Scientist: The target is an alkyl hydroperoxide reductase/thiol specific antioxidant/Mal allergen protein from Piscirickettsiaceae: MKLFLKQSRNWMLAGLLAISGQALAEPMDVEFVDMEGNTVMLSDFRGQWVVVNLWATWCPPCIKEMPDLTLFHEQHKDSKAIVLGVNYENIPIEKINTFTEELMITFPIVRFKEIDLNANQTPFGPLRGLPSTYMVAPSGQIVAGRAGLVDAELLENFIAEFERRNP

The starting design is an 88-residue minibinder: MTEKEKEYVKKIDELIEKVKKKSEGYDTKYVINFLRGLADNNLKDILKNPGFESVSEFVDSQREGLDVDEEEYEFLKKELEEIYKILQ

Here is the predicted structure of the unmutated complex.
């Protein structure tokens, strides 16, 4: 059995509902602030897949997936896809920068411009835990979401399958 | 920072040292990062964000990323339950 079929089972509830059973959402825009205080818009990345990864320093599964997210980002950032790491906590930015430097994370790190961390609501939908990963197509449509671990193969397979079905 | 929060951080730091001493043969980086994150964020506040009902439920949700055996997992959960009482 192909590894893709095994990992697709792990995405089934979120990915299949987003692809097979629902109309695609209209393109969205979301305002972020990077670790230097600059505005970053989701629309800045039109034409590429954006893997939006919600994470926090207290989240061991988030940390476990970061090396693979970094490799995915470095492999694709000049072409089909980037990773956007959305820090979902309220600690000093200097601690985030120390943390990401220690882990050698190279993908962009941002925070939502406006968020109520206690509301468990995000522009991408209700938060069901960390890590949460949202797949944003090159059009700006949010096409899937997943709570739990991801790896580069899962991301690659999702993109390939989506593009095969939506040429 | 309150006196309770200072005691909480101190107890987390002591737990980090216990984990380092017990870590022969285990990769501890995920556990150490986890405990540092709990000190920086305050476990009371973390439990609000995801809407966890208990420390046990929270630690269970994090287990996949910790790379610990059953014995270390139960140790961490028990220690964090005791440390959390400081904040209450």
């Amino acid at each position: 059995m192909k590894l893709f079929l095994k990992q697709s089972r792990n995405w089934m509830l979120a990915g299949l509902l987003a692809i097979s059973g629902q109309a695609l959402a209209e393109p969205m825009d979301v305002e972020f602030v990077d670790m230097e205080g600059n505005t970053v818009m989701l629309s800045d990345f039109r034409g590429q897949w954006v893997v939006v990864n919600l994470w926090a320093t207290w989240c061991p599964p988030c940390i476990k997936e970061m090396p693979d997210l970094t490799l995915f980002h470095e492999q694709h950032k000049d072409s089909k896809a980037i990773v956007l790491g959305v820090n979902y906590e309220n600690i000093p930015i200097e601690k985030i920068n120390t943390f990401t430097e220690e882990l050698m994370i190279t993908f962009p790190i941002v925070r939502f411009k406006e968020i109520d961390l206690n509301a468990n609501q995000t522009p991408f939908g209700p938060l069901r835990g960390l890590p949460s990963t949202y797949m944003v197509a090159p059009s700006g449509q949010i096409v899937a979401g997943r709570a739990g671990l991801v790896d580069a193969e899962l991301l690659e397979n999702f993109i390939a399958e989506f593009e095969r079905r939506n040429p | 920072m309150t006196e309770k929060e200072k005691e909480y951080v101190k107890k987390i730091d002591e737990l980090i040292e216990k984990v380092k001493k017990k870590s022969e043969g285990y990769d501890t980086k995920y556990v150490i990062n986890f405990l540092r994150g709990l000190a920086d964020n305050n476990l009371k506040d973390i439990l609000k964000n995801p809407g966890f009902e208990s420390v046990s439920e929270f630690v269970d949700s994090q287990r996949e990323g910790l790379d610990v055996d059953e014995e270390e997992y139960e140790f961490l959960k028990k220690e964090l339950e005791e440390i959390y009482k400081i904040l209450q």

Where does it sit?

Colleague: Its second, third and fourth helices cover the target's W58, P60 and P61, reaching out to I63, F99, L117 and L149. The target's K64, K95 and E102 form salt bridges with it. Every structure and binding outcome here is computed, and none is measured.

Scientist: Take L38V, I46F and E64P together. The binder's L38 grazes the target's W58, I46 rests against it, and E64 meets the target's L149 and makes a backbone hydrogen bond with its K64. Do the swaps improve binding, or are they a liability?

Colleague: They're a predicted liability. F46 still meets W58, but V38 has no lasting contact, and P64 keeps L149 while losing the hydrogen bond. Contacts with the target's I91, K95 and F99 also fall away, though the binder's Q62 gains a hydrogen bond to the target's L130 backbone. Proline may strain the helix, but any of the swaps could be responsible.

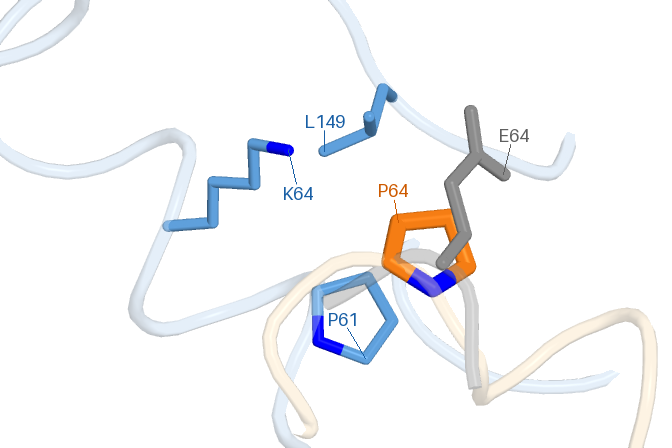
E64P beside the target's P61, K64 and L149, with the old side chain gray, the new one orange and target residues blue. Only one of the repeated predictions is pictured each time, with dashes for its possible hydrogen bonds; a bond that most other predictions lack is treated as absent in the text.

Scientist: Next come Y30F, F58L and G65E. The binder's Y30 lies against the target's I63 and K64, its F58 against W58, and its G65 just brushes P60, P61 and K64. Is this variant worse at binding than the current lead, our starting design?

Colleague: Yes, far worse in the prediction. F30 keeps only I63, L58 still meets W58, and E65 presses on both prolines. The binder's Q62 loses W58 while its F52 gains it, suggesting a shifted fit, though no single swap can be blamed.

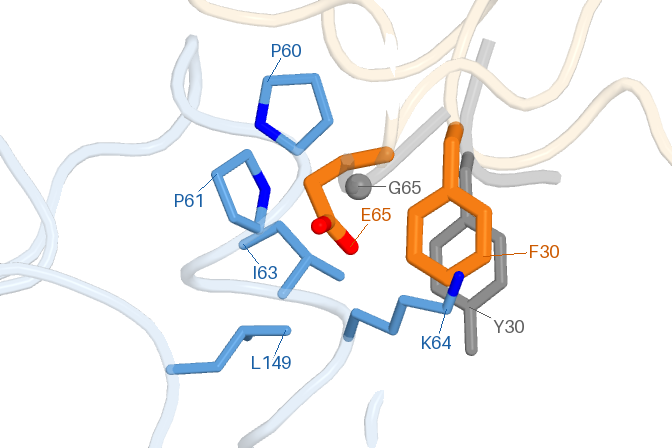
G65E and Y30F with the target's P60, P61, I63, K64 and L149.

Scientist: Would ordering Y30H with G37V give me a better binder? Y30 touches the target's I63 and K64, and G37 skims its T57 and W58.

Colleague: No, a far worse one is expected. The complex can't be modelled with confidence, so there are no contacts to interpret. Valine may not fit where glycine lets the helix approach closely, but Y30H could also be at fault.

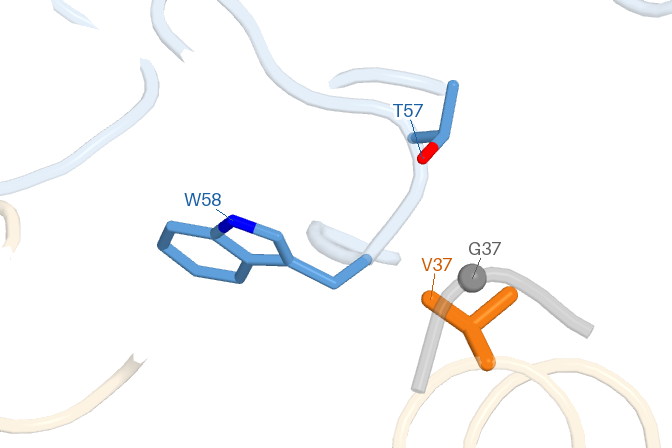
G37V near the target's T57 and W58.

Scientist: I46A shortens a side chain that sits on the target's W58. Does it improve binding or hinder it?

Colleague: It's a large liability in the model. A46 has no stable target contact, and the binder also loses the target's I91 and L117. Alanine is probably too short to brace the tryptophan ring.

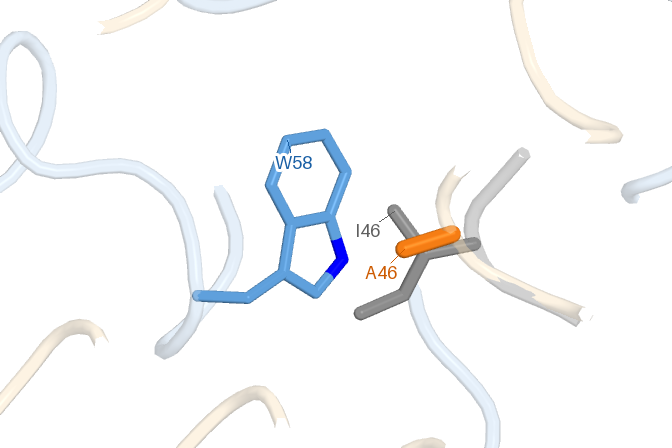
I46A next to the target's W58.

Scientist: F34 rests on the target's P60, and N49 on its L117. Is the F34M, N49L variant worse at binding than the current lead?

Colleague: No, they're predicted to be comparable. M34 keeps P60, L49 trades L117 for W58, and the binder's P50 picks up the target's N120. The exchanges may roughly balance, and neither swap is kept from this variant.

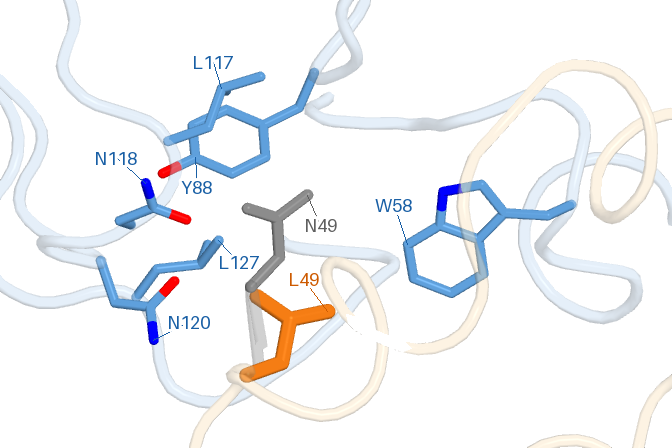
N49L among the target's W58, Y88, L117, N118 and N120.

Scientist: G65 only grazes the target's P60, P61 and K64. Would ordering G65D alone get me a better binder?

Colleague: No, the prediction is a far worse binder. D65 contacts those residues and forms a salt bridge with K64, but the binder's Q62 loses W58, its E64 loses L149 and its N49 loses L117. A side chain here seems to disturb the surrounding fit, at a cost the salt bridge can't repay.

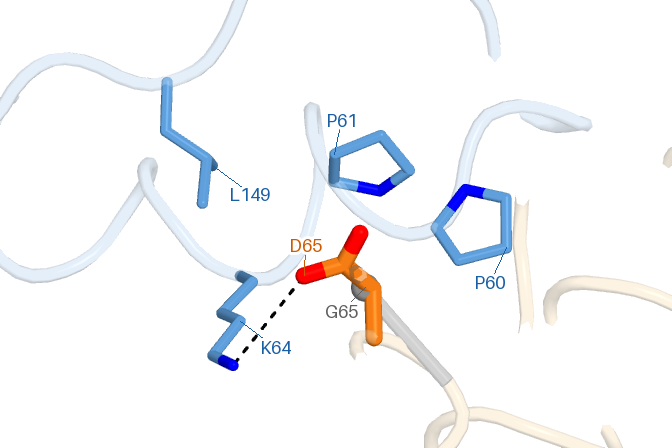
G65D facing the target's P60, P61, K64 and L149.

Scientist: What about F34I with G65Y? F34 lies on the target's P60, with G65 skimming the same patch. Improvement or liability?

Colleague: A large predicted liability, with no reliable placement of the binder. That fits a shortage of room at position 65, although F34I may contribute.

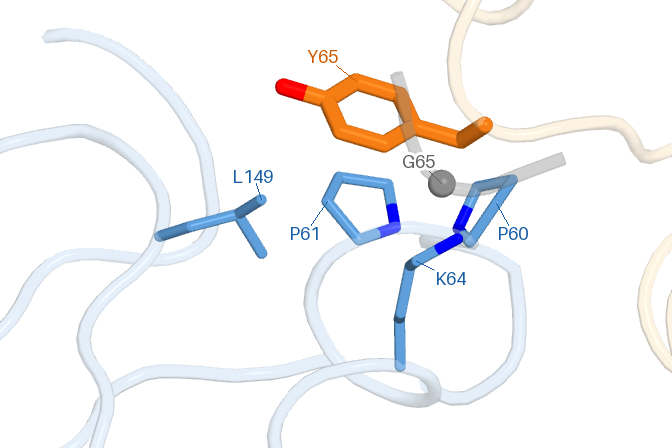
G65Y with the target's P60, P61, K64 and L149.

Scientist: I46L replaces the isoleucine on the target's W58 with its isomer. Does that variant bind worse than the current lead?

Colleague: Yes, it's computed to be worse. L46 still touches W58, while the binder's N49 moves from the target's L117 to hydrogen-bond with N118. Shape apparently matters: isoleucine branches right beside the backbone, and leucine branches farther out.

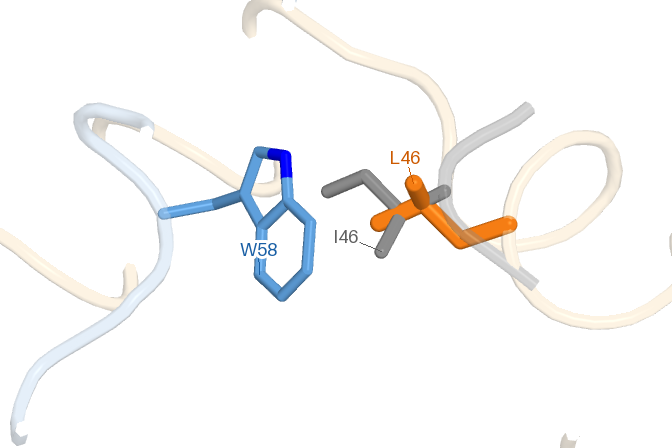
I46L against the target's W58.

Scientist: N49 leans on the target's L117. Would I get a better binder by ordering N49D?

Colleague: No, a much worse one is predicted. D49 leaves L117 and only brushes the target's N120, and the binder's Q62 loses W58. Since uncharged leucine was tolerated alongside F34M, the likely problem is a negative charge near a largely nonpolar patch.

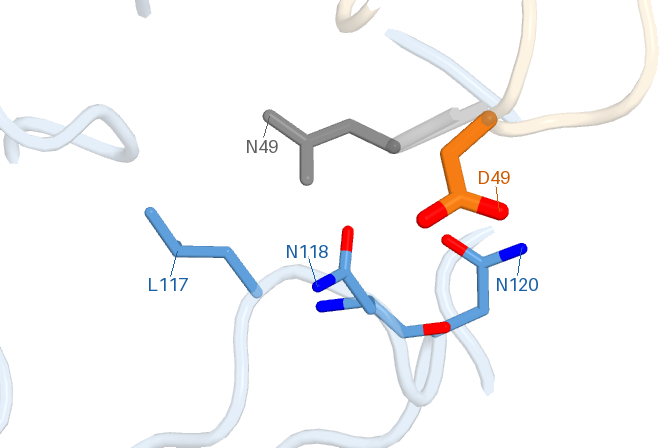
N49D near the target's L117, N118 and N120.

Scientist: E53K reverses a charge in a binder loop with no lasting target contact. Does it help binding, or is it a liability?

Colleague: It's predicted to improve binding, and the variant becomes the current lead. K53 makes no stable contact either, and the binder's N49 stops packing against the target's L117, so the contacts don't explain the gain.

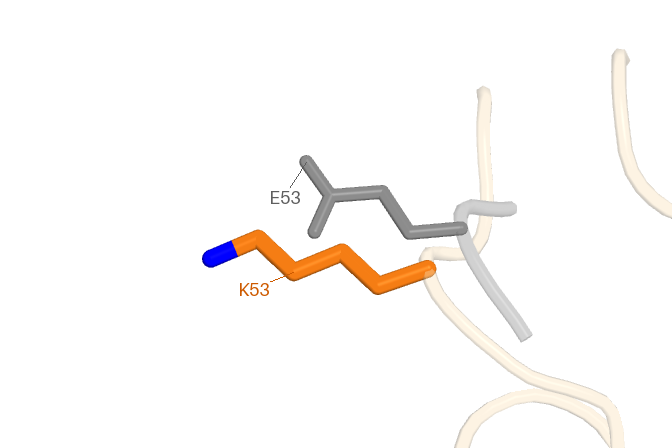
E53K, with no target residue close enough to draw.

Scientist: On top of E53K come K21E, N33Y and I46V. K21 has no regular target contact, N33 touches the target's F99, and I46 its W58. Is this variant worse at binding than the current lead?

Colleague: No, it's modelled as better, and all three swaps carry forward. Y33 spreads across the target's I63, F99 and L103 and hydrogen-bonds to E102. V46 keeps W58, and E21 stays off the interface. A ring covering that hydrophobic patch plausibly outweighs small losses at the target's L117 and P61, but no variant isolates it.

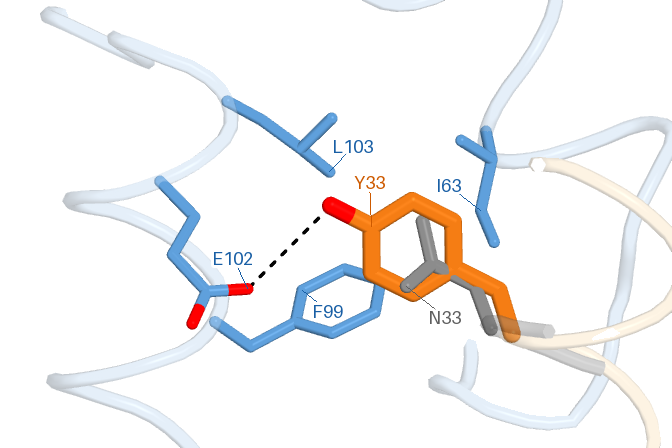
N33Y with the target's I63, F99, E102 and L103.

Scientist: Now F34M with P50H. In the current lead, F34 touches the target's P60, while P50 lies against its R128 and G129 and has a backbone hydrogen bond with N120. Would ordering this give me a better binder?

Colleague: Yes, a better one by prediction, so it's the new lead. M34 reaches both W58 and P60, and H50 settles against the target's W58, Y88 and L130. The backbone bonds to N120 go, but the binder's L38 now packs against W58 too. Enclosing the tryptophan more fully probably helps. F34M appeared earlier in a neutral variant, which hints at P50H without proving it.

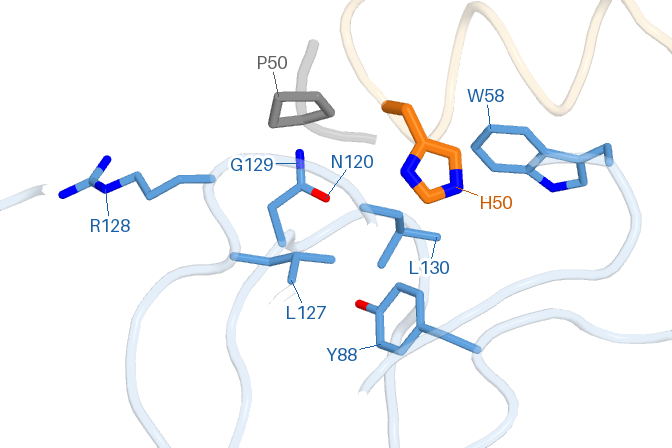
P50H among the target's W58, Y88, N120, R128, G129 and L130.

Scientist: Consider N49S, E64F and L66I. The binder's N49 touches the target's L117, and L66 its P60. E64 meets P61 and L149 and has that backbone bond with the target's K64. Do these swaps improve binding or set it back?

Colleague: They're an expected liability. Each new residue keeps the old packing partners, but F64 lacks the hydrogen bond. P64 lost it too, so it may matter, although both swaps came with others.

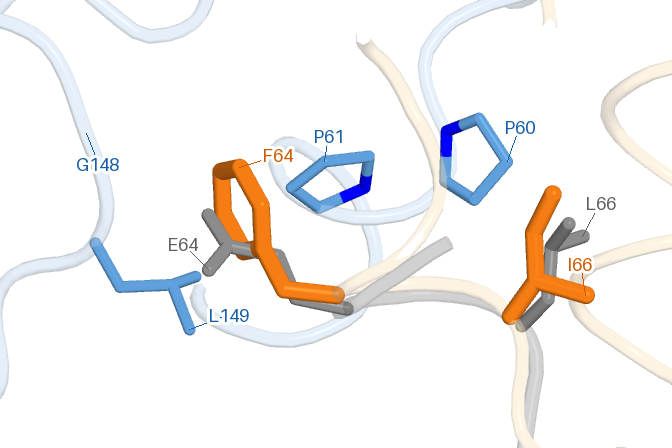
E64F and L66I with the target's P60, P61, G148 and L149.

Scientist: The binder's D45 has no consistent target contact. Is the D45E variant worse at binding than the current lead?

Colleague: No, the predictions are comparable, and the lead stays. E45 keeps the charge and makes no lasting contact either, so the target presumably senses little difference.

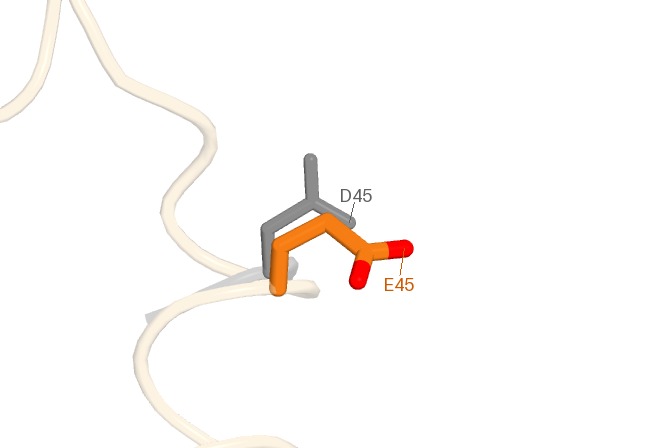
D45E, with no target residue within drawing range.

Scientist: Would ordering I32V, D45E and Y84L together give me a better binder? None of the old residues holds a target contact.

Colleague: No, an equivalent one is expected, so they aren't kept. The replacements also stay off the interface. The binder's N49 gains the target's N118, while its N41 loses W58 and Q62 loses P61, apparently with little net effect.

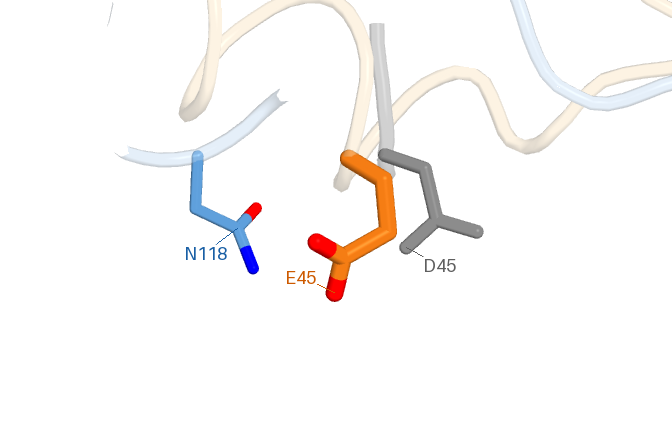
D45E near the target's N118.

Scientist: E24 sits in a binder loop without a stable target contact. Does E24G improve binding, or is it a liability?

Colleague: Neither; it's neutral in the model, and the lead is unchanged. G24 makes no contact either, and the loop probably tolerates the extra flexibility.

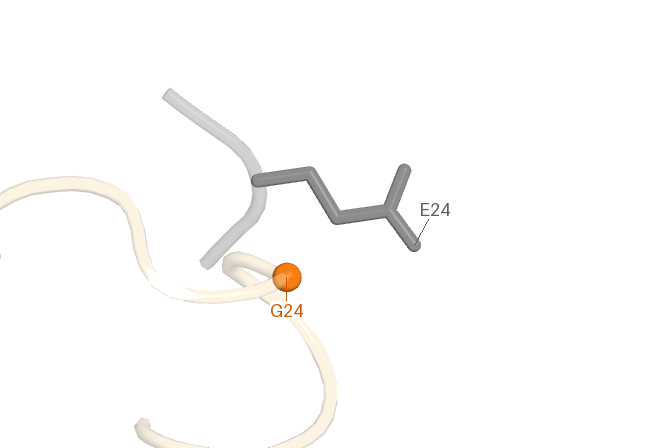
E24G, with no target residue near enough to show.

Scientist: Which design comes out best overall?

Colleague: The one carrying K21E, N33Y, F34M, I46V, P50H and E53K. It's predicted to bind far better than the start, with a confidently modelled interface: MTEKEKEYVKKIDELIEKVKEKSEGYDTKYVIYMLRGLADNNLKDVLKNHGFKSVSEFVDSQREGLDVDEEEYEFLKKELEEIYKILQ

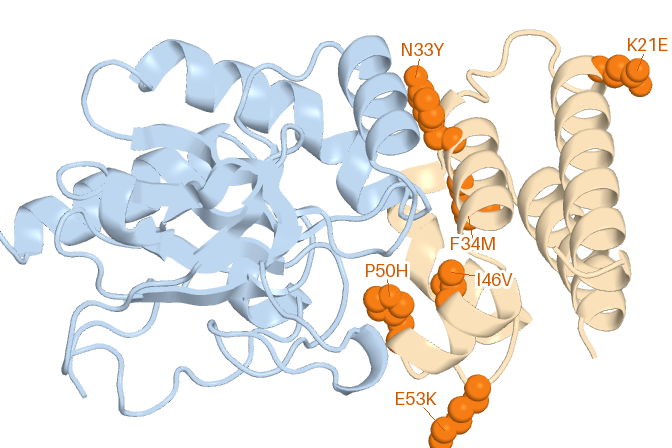
The whole final complex, with the target pale blue, the binder pale orange and side chains that differ from the start as orange spheres.

Scientist: So what does this target want from a binder?

Colleague: The predictions favor surrounding the target's W58 with hydrophobic and ring-shaped side chains, here the binder's M34, L38, V46, H50 and F58, joined by N41 and Q62. Position 46 seems to suit valine or isoleucine, which branch near the backbone. The target's prolines are covered by M34, Q62, E64 and L66, and the patch around its I63 and F99 by tyrosines at 30 and 33. At the rim, the binder's R36, D40 and D67 pair with the target's E102, K95 and K64, and N41 hydrogen-bonds to its E89.

They also favor lysine over glutamate at binder position 53, glycine at 65 and, less certainly, glycine at 37 and the backbone hydrogen bond at 64. They argue against alanine or leucine at 46, aspartate at 49, and adding a contact that disturbs the packing around the target's W58.